# Mutations of a minibinder against YxlF

The target was YxlF, a putative ABC transporter ATP-binding protein from the Terrabacteria group. Its site was formed mostly by helices and loops, where aromatic and aliphatic side chains lay among several arginines.

Target sequence: MHDSLVLDRVTRHYKQVRALDALSMTVGGGELFGFVGGNGAGKTTAMRIVLGVLAADSGTVYWRGRPLDLAARRRIGYMPEERGLYPKMGAREQLVHFARLHGVDPAGARRRADHWLERFGLADRARDEVANLSLGNQQRVQLAAALVHDPVLLVLDEPFSGLDPAAVDEMSAVLRERAAEGAPVLFSSHHLELVERLCDRIGIIKEGALVAEGTVEELRSGGPRRYAVRVEPGEAQGNWVERVPGARAVGDDQGAVIVELPGGTDDQDLLRAALAAGPVRSFTPHLPRLAELYRETVEPVRGGSAADTADAAPAAERSAV

Starting binder, 63 residues: MMTREEIEKAFWRLLRKLEAAGDKEGPDELYQIHLMLRLAGDDEESMDEVRRHIRKLIEKVEG

Backbone model:
């Protein structure tokens, strides 16, 4: 039985703004789930509702198949984007206090605080006020604060913001360890390259609604198939892509045409058309990066009127525009 | 109007008093204030709600 966090049609309004609009999503046990969206998309509102600080207007949050209650909420590890620590309190002292607030006894709280400070290489900084730590060390203390009570579910708001690659690797390894023990890990990020590298699944939220959800592989593979095809320059006959029914040239990458195939079309038909047009120098699957998918999902191009379809759009540099 | 720093000071003062008194119910109220404060950010309406809760607890604990 996997531990799962489920939001089921969660709706919330602020006056005339629908902050969440029937938001449904699942974060499975052992899963790193990336929650992606712009400012005002609803991420913070959703996290507040999960933590019980804000009530939903309708819909339900479930934990392990049951409505999430206060006891379960106390077992959540939460890391806010900002202001999650008390800046003039020493790092160790506040970790002890956070553990105590979550019900850990005094001796246990001290052991756990020392454990996490040691895990993050901060034992010699334990008495420093948090405000005097570097940004990276503040983030390590903030993650420690989310972990000190041994949570069963993690909710992290922009946990990697402003960190160098080594710190990202260190903190992500800790999140992977918690996930390996069965905890669902939900985190927000606006760095899509990072989300693509770290997450098992992602959800894209826009205007309070989930507009895409799936594994990174599913999302990258779920759209139309694309191929990067390089035919020898100066020998290609006409608009050879047009010879494949439904295929579209959608871009160019250093001399390779990026071709989108309709569902069900055999990629060998595309290869044959390319070979008929001239010497083929490369023919490789082209999987869109998550950033490209995000742009297409959140800000889809309008037919013919988007900035990308001026007279000389890349896919149309020949006559196919 | 209490600043965030004043709220933080009051929070820890109340925690110490409740622990010294052996109060088991007060920590639940402090836990809720703790979550509200961490989630308030720069939103003044949220901070006003925090202020209302901590003032009520101050009155309850300190008279």
């Amino acid at each position: 039985m996997h531990d799962s966090l489920v939001l089921d049609r969660v709706t919330r309004h602020y006056k005339q703004v629908r902050a969440l609009d029937a938001l449904s999503m699942t974060v499975g046990g052992g899963e790193l789930f990336g929650f992606v969206g712009g400012n005002g998309a609803g991420k913070t509102t959703a996290m507040r509702i999960v933590l019980g600080v804000l009530a939903a207007d309708s819909g339900t949050v479930y934990w392990r198949g049951r409505p999430l209650d206060l006891a379960a909420r106390r077992r959540i590890g939460y890391m806010p984007e900002e202001r999650g620590l008390y800046p003039k309190m020493g790092a160790r002292e506040q970790l002890v206090h956070f553990a105590r607030l979550h019900g850990v006894d005094p001796a246990g709280a001290r052991r756990r605080a020392d454990h996490w400070l040691e895990r993050f290489g901060l034992a010699d900084r334990a008495r420093d006020e948090v405000a005097n730590l570097s940004l990276g060390n503040q983030q390590r203390v903030q993650l420690a604060a989310a972990l000190v009570h041994d949570p069963v579910l993690l909710v992290l708001d922009e946990p990697f913001s402003g960190l160098d690659p080594a710190a990202v690797d260190e903190m992500s390894a800790v999140l992977r360890e918690r996930a390996a023990e069965g905890a669902p890990v939900l985190f927000s990020s606006h760095h899509l390259e990072l989300v693509e590298r770290l997450c098992d699944r992602i959800g894209i939220i826009k205007e309070g609604a989930l507009v895409a959800e799936g594994t990174v592989e599913e999302l990258r593979s779920g759209g139309p198939r694309r191929y990067a095809v390089r035919v020898e320059p100066g020998e290609a006959q006409g608009n050879w892509v047009e010879r494949v029914p439904g295929a579209r040239a959608v871009g160019d990458d250093q001399g390779a045409v990026i071709v989108e195939l309709p569902g069900g079309t055999d990629d060998q038909d595309l290869l044959r058309a390319a070979l008929a047009a001239g010497p083929v120098r490369s023919f490789t699957p082209h999987l869109p990066r998550l950033a490209e998918l995000y742009r297409e999902t959140v800000e889809p191009v309008r037919g013919g009127s988007a900035a990308d379809t001026a007279d000389a759009a890349p896919a149309a540099e020949r006559s196919a525009v | 109007m209490m600043t965030r720093e004043e709220i933080e000071k009051a929070f820890w003062r109340l925690l110490r008093k409740l622990e010294a008194a052996g109060d088991k119910e007060g920590p639940d109220e402090l836990y809720q204030i703790h979550l509200m404060l961490r989630l308030a950010g720069d939103d003044e309406e949220s901070m006003d709600e925090v202020r209302r809760h901590i003032r009520k607890l101050i009155e309850k604990v300190e008279g």

All structures were predicted, and every binding outcome was computed from them rather than measured. The binder met the site with two helices and a loop. Each trial mutated the reference, the best design up to that point, and was compared with it.

## Trial 1: Arg4 to Trp

Mutating Arg4 to Trp in the binder's first helix left predicted affinity about unchanged. The arginine had sat near the like charge of target Arg83, whereas tryptophan rested against target Tyr86 and Pro87. This apparently favorable exchange brought no benefit, and the start remained the reference.

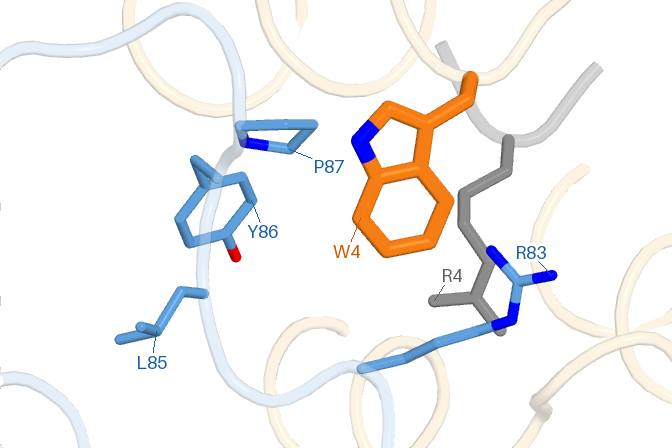
Binder Arg4 (gray) to Trp (orange), with target Arg83, Tyr86 and Pro87 in blue. In every panel, a dashed line is a polar contact in that particular model; the discussion ignores those that don't recur across predictions.

## Trial 2: Asp42 to His

Asp42 to His, in the binder's loop, scored level with the reference and was not kept. A salt bridge to target Arg83 became a packing contact with the same residue, which may have offset the lost charge pair.

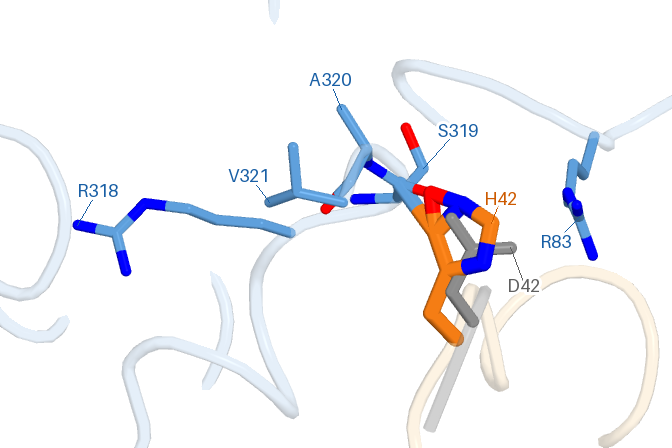
Asp42 to His, with target Arg83.

## Trial 3: Arg38 to Lys

In the second helix, Arg38 to Lys made little difference to the prediction, so arginine stayed. Lysine gave up a hydrogen bond to the backbone of target Gly84 but lay against that residue, Tyr78 and Pro80, perhaps in compensation.

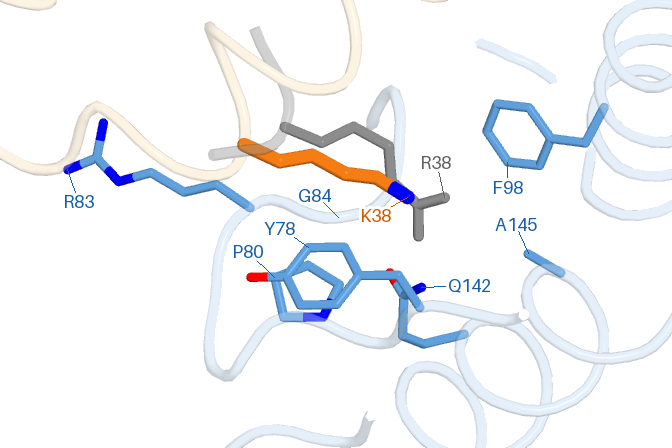
Arg38 to Lys, with target Tyr78, Pro80 and Gly84.

## Trial 4: Tyr31 to Phe

With Tyr31 to Phe in the second helix, predicted affinity increased greatly, and the variant became the reference. Tyrosine had touched target Arg74 and His102; phenylalanine kept both and added Leu70, Arg73 and Leu101. Removing the hydroxyl, which is costly to bury without a partner, probably let the ring settle among the leucines and arginine stems.

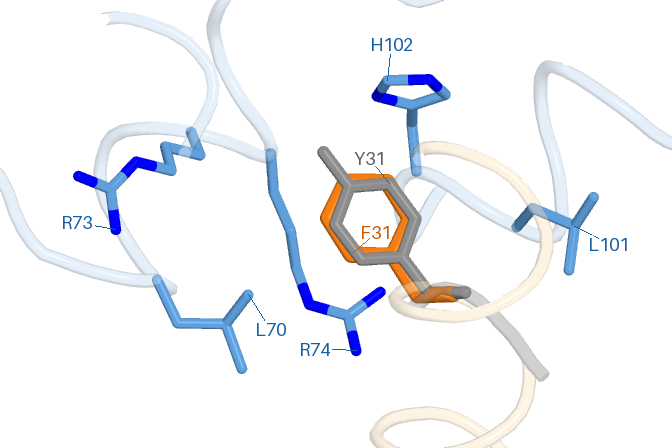
Tyr31 to Phe, with target Leu70, Arg73, Arg74, Leu101 and His102.

## Trial 5: Leu30 to Lys

Leu30 to Lys, also in the second helix, came out even in the prediction and was set aside. Either side chain only grazed target Leu101, suggesting a peripheral position that could accommodate a charge.

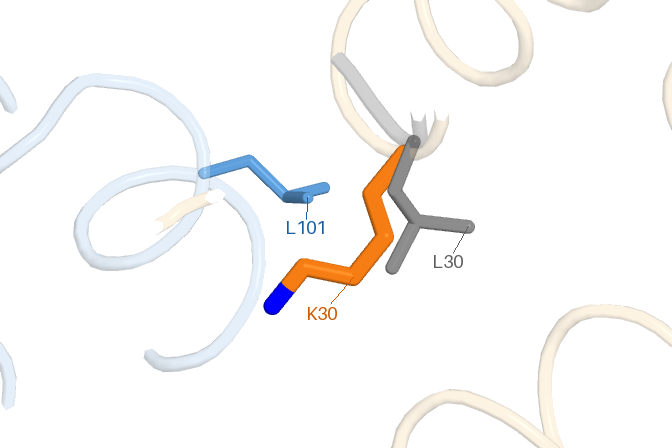
Leu30 to Lys, with target Leu101.

## Trial 6: His34 to Phe

His34 to Phe made the design more likely to bind, by the model, and was carried forward. This second-helix position lost its hydrogen bond to target Tyr78, retained Phe98 and Leu101, and gained His102. A nonpolar ring apparently suited this largely hydrophobic patch better than a polar one.

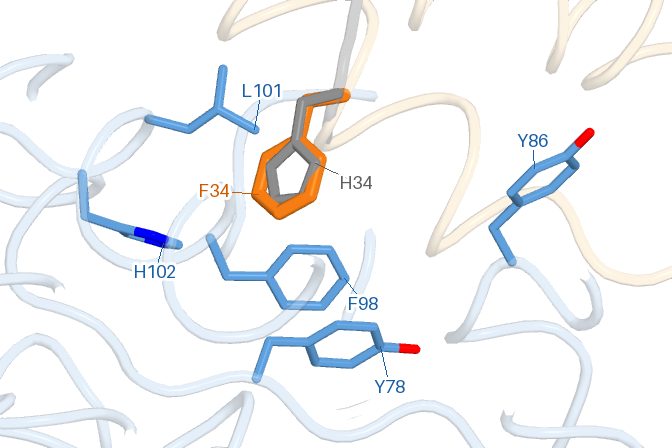
His34 to Phe, with target Tyr78, Phe98, Leu101 and His102.

## Trial 7: Leu39 to Trp

Predicted affinity held steady with Leu39 to Trp, late in the second helix, and the reference stood. Like leucine, tryptophan met target Leu51, Val53 and Tyr78, and it also reached Met47, Met79, Pro80 and Asp157. Losses elsewhere, including the hydrogen bond from binder Arg38 to the target Tyr78 backbone, may have cancelled these gains.

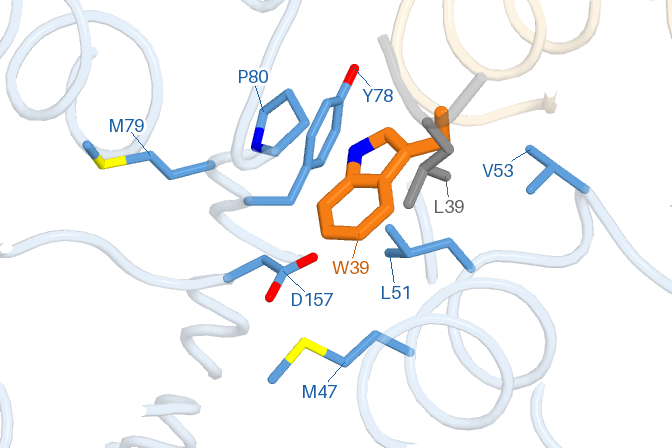
Leu39 to Trp, with target Met47, Leu51, Val53 and Tyr78.

## Trial 8: Glu5 to Pro

Glu5 to Pro scored about the same as the reference and was not retained. It removed a salt bridge to target Lys88, which therefore seemed to contribute little. Proline was probably tolerated because it lay near the beginning of the first helix.

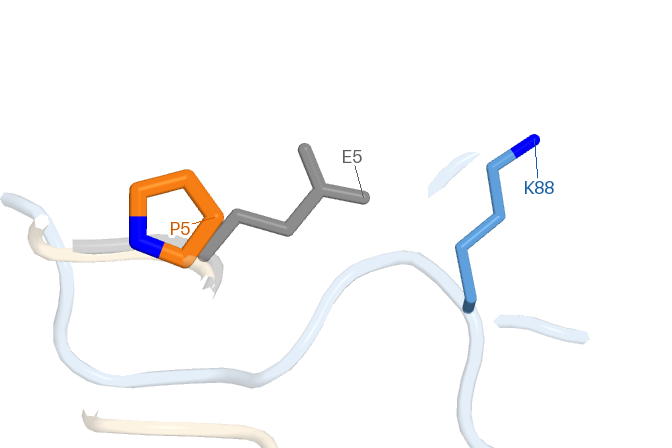
Glu5 to Pro, with target Lys88.

## Trial 9: Asp42 to Tyr

The loop mutation Asp42 to Tyr scored far below the reference and was rejected. Aspartate had paired with target Arg83 despite the nearby negative Glu82, whereas tyrosine merely brushed Glu82. Binder Ala40 also lost a backbone hydrogen bond to target Arg48. Since histidine had given up the salt bridge harmlessly, poor accommodation of tyrosine seemed likelier than charge loss alone.

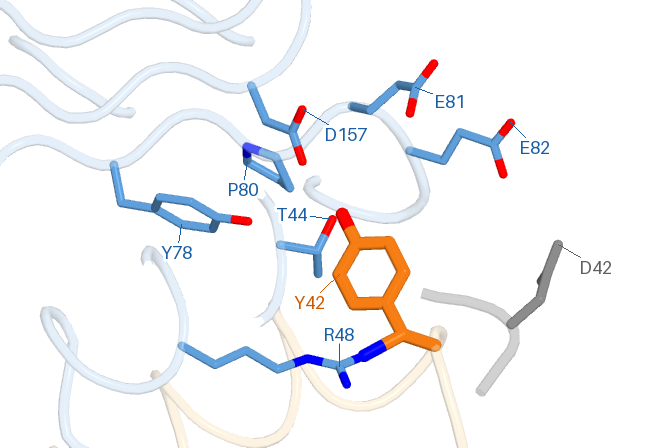
Asp42 to Tyr, with target Arg48, Glu81 and Glu82.

## Trial 10: Trp12 to Val

Trp12 to Val, in the first helix, came out ahead in the prediction and gave the new reference. Tryptophan had spanned target Tyr86, Met89, His97 and Phe98; valine touched only His97. Binder Leu15 meanwhile moved from target His97 to Arg100 and Leu101, so the smaller residue may have let the helix seat more comfortably.

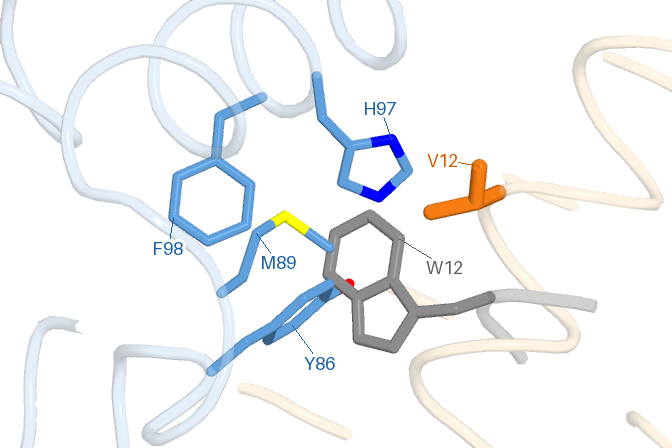
Trp12 to Val, with target Tyr86, Met89, His97 and Phe98.

## Trial 11: Arg38 to Phe

Predicted affinity decreased with Arg38 to Phe, and the second helix kept its arginine. The ring contacted target Tyr78, Pro80, Gly84 and Phe98 but could not reproduce the hydrogen bonds to the Tyr78 and Gly84 backbones. Given that lysine had been tolerated, these backbone carbonyls probably favored a positive, polar neighbor.

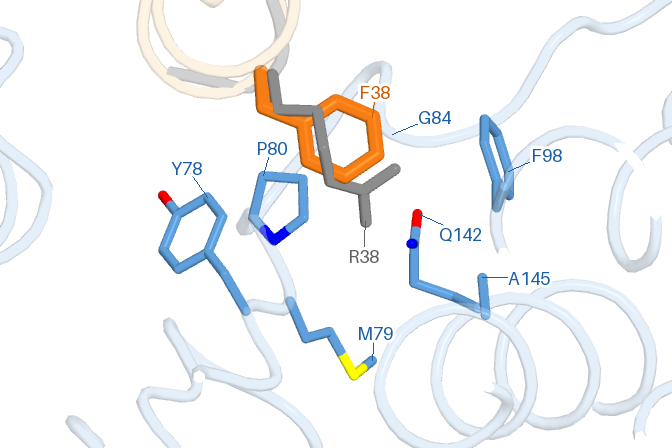
Arg38 to Phe, with target Tyr78, Pro80, Gly84 and Phe98.

## Trial 12: Glu8 to Ile

By the model, Glu8 to Ile in the first helix made binding less likely, and it was discarded. Isoleucine preserved the contact with target Tyr86 and added Met89, while nearby binder residues also gained partners. The contacts did not explain the decline.

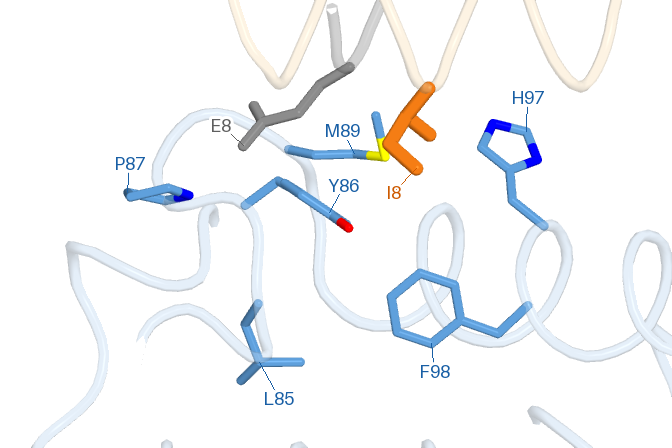
Glu8 to Ile, with target Tyr86 and Met89.

## Trial 13: Leu39 to Ala

Leu39 to Ala scored on a par with the reference, which stayed in place. Alanine still touched target Tyr78 but lost Arg48, Leu51 and Val53. Together with the tryptophan result, this suggested that size mattered little at this second-helix position.

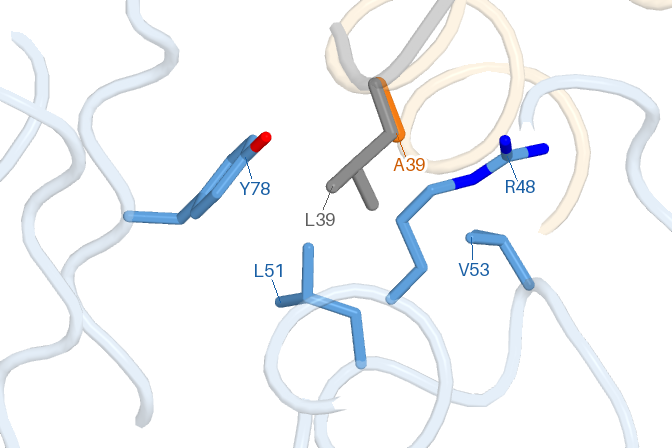
Leu39 to Ala, with target Arg48, Leu51, Val53 and Tyr78.

## Trial 14: Arg4 to Gln, Phe31 to Arg and Leu39 to Trp

Combining Arg4 to Gln, Phe31 to Arg and Leu39 to Trp put the design far behind in the prediction, and none was kept. The binder shifted on the site. Its Gln4 lost touch with target Arg83, its Trp39 exchanged target Arg48 for His102, and its Arg31 met only target Leu101, abandoning Leu70, Arg73, Arg74 and His102. Introducing a positive charge beside two target arginines was a plausible cause, although this mutation was never tested alone.

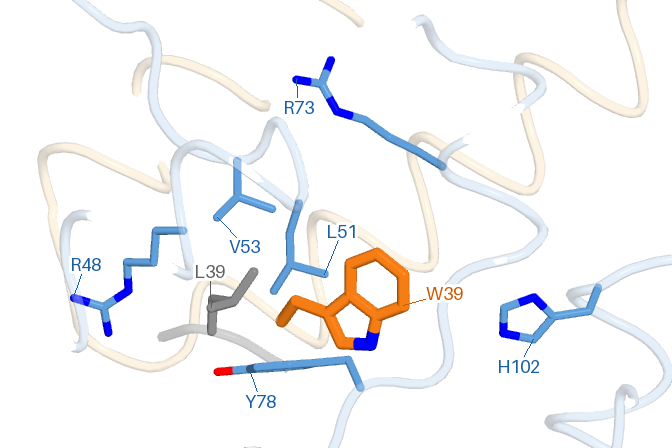
Leu39 to Trp, with target Leu51, Val53, Tyr78 and His102.

## Trial 15: Arg16 to Asp, Pro27 to Leu and Leu39 to Ala

Together, Arg16 to Asp, Pro27 to Leu and Leu39 to Ala scored above the reference, and all were adopted. In the first helix, Asp16 formed a salt bridge with target Arg100, where arginine had lacked a lasting partner. In the second, Leu27 and Ala39 preserved backbone hydrogen bonds to target Arg74 and Arg48, respectively, though alanine lost target Leu51 and Val53. Alanine alone had been neutral, so the new charge pair or the replacement of a helical proline may have helped, but their effects were not separated.

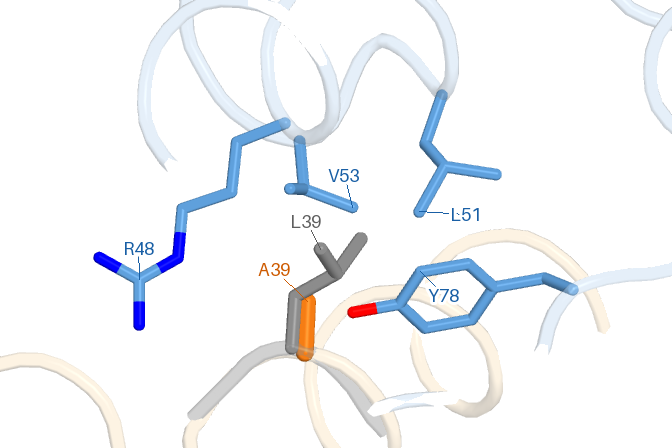
Leu39 to Ala, with target Arg48, Leu51, Val53 and Tyr78.

## Trial 16: Arg38 to Lys

On this reference, Arg38 to Lys left predicted affinity essentially unaltered and was not adopted. Hydrogen bonds to target Gln142 and the Tyr78 and Gly84 backbones disappeared, leaving lysine against Tyr78, Pro80 and Gly84. A long, positive side chain appeared sufficient.

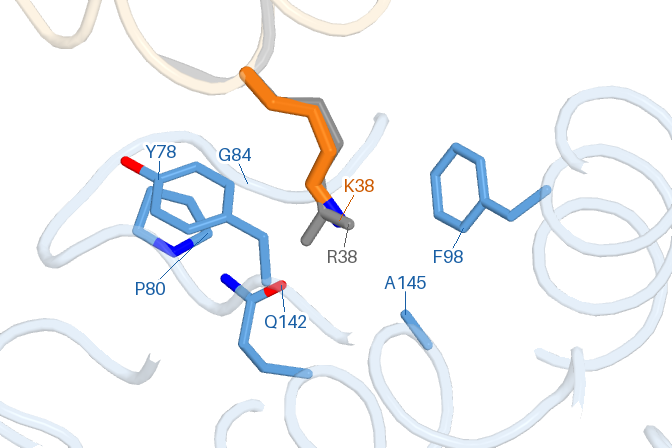
Arg38 to Lys, with target Tyr78, Pro80, Gly84 and Gln142.

## Trial 17: Asp42 to Tyr

Asp42 to Tyr came out level in this prediction, and the loop kept its aspartate. Tyrosine lost the salt bridge but lay against target Glu82 and Arg83. That packing, absent in trial 9, may explain why the same mutation carried no clear penalty in this background.

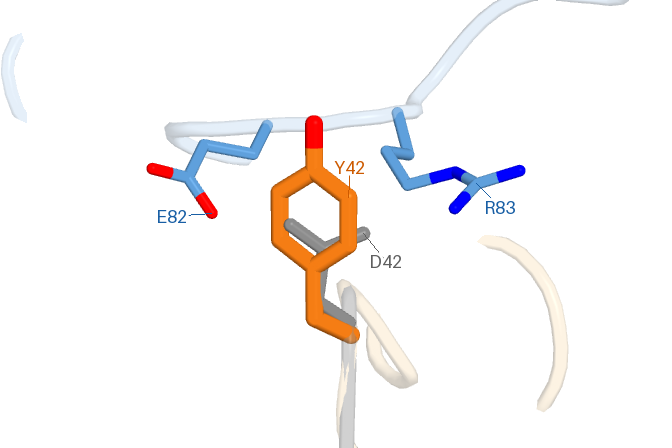
Asp42 to Tyr, with target Glu82 and Arg83.

## The final design and what the predictions favored

The best design was that of trial 15, which scored far above the start. It carried Trp12 to Val, Arg16 to Asp, Pro27 to Leu, Tyr31 to Phe, His34 to Phe and Leu39 to Ala.

Final sequence: MMTREEIEKAFVRLLDKLEAAGDKEGLDELFQIFLMLRAAGDDEESMDEVRRHIRKLIEKVEG

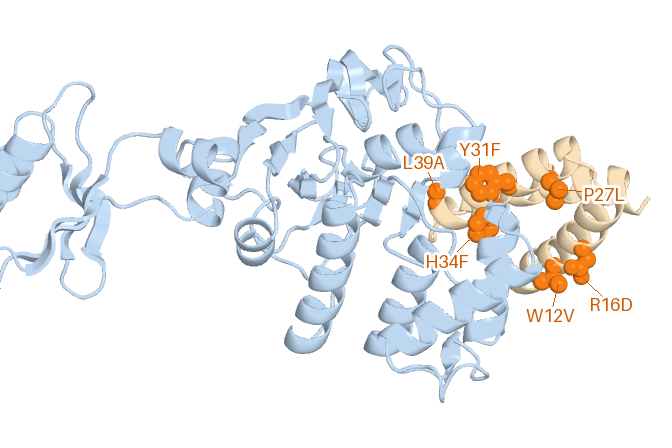
The final complex, with the target pale blue, the binder pale orange and side chains differing from the start as orange spheres.

The predictions favored nonpolar rings on the binder's second helix: Phe31 against target Leu70, Arg73, Arg74, Leu101 and His102, and Phe34 against target Phe98 and Leu101. They preferred valine to tryptophan at binder position 12, beside target His97, and a long, positive residue at position 38, near target Tyr78 and Gly84. Acidic binder residues complemented the target's arginines in the final model, with Asp16 and Glu19 facing Arg100, Asp28 facing Arg74 and Asp42 facing Arg83, although no individual bridge was shown to be essential.

Binder positions 4, 5, 30 and 39 tolerated the single mutations tried. The model disfavored phenylalanine at 38, isoleucine at 8, probably arginine at 31 and, in one background, tyrosine at 42. Added bulk or extra contacts did not reliably raise predicted affinity; matching each side chain to the local chemistry appeared to matter more.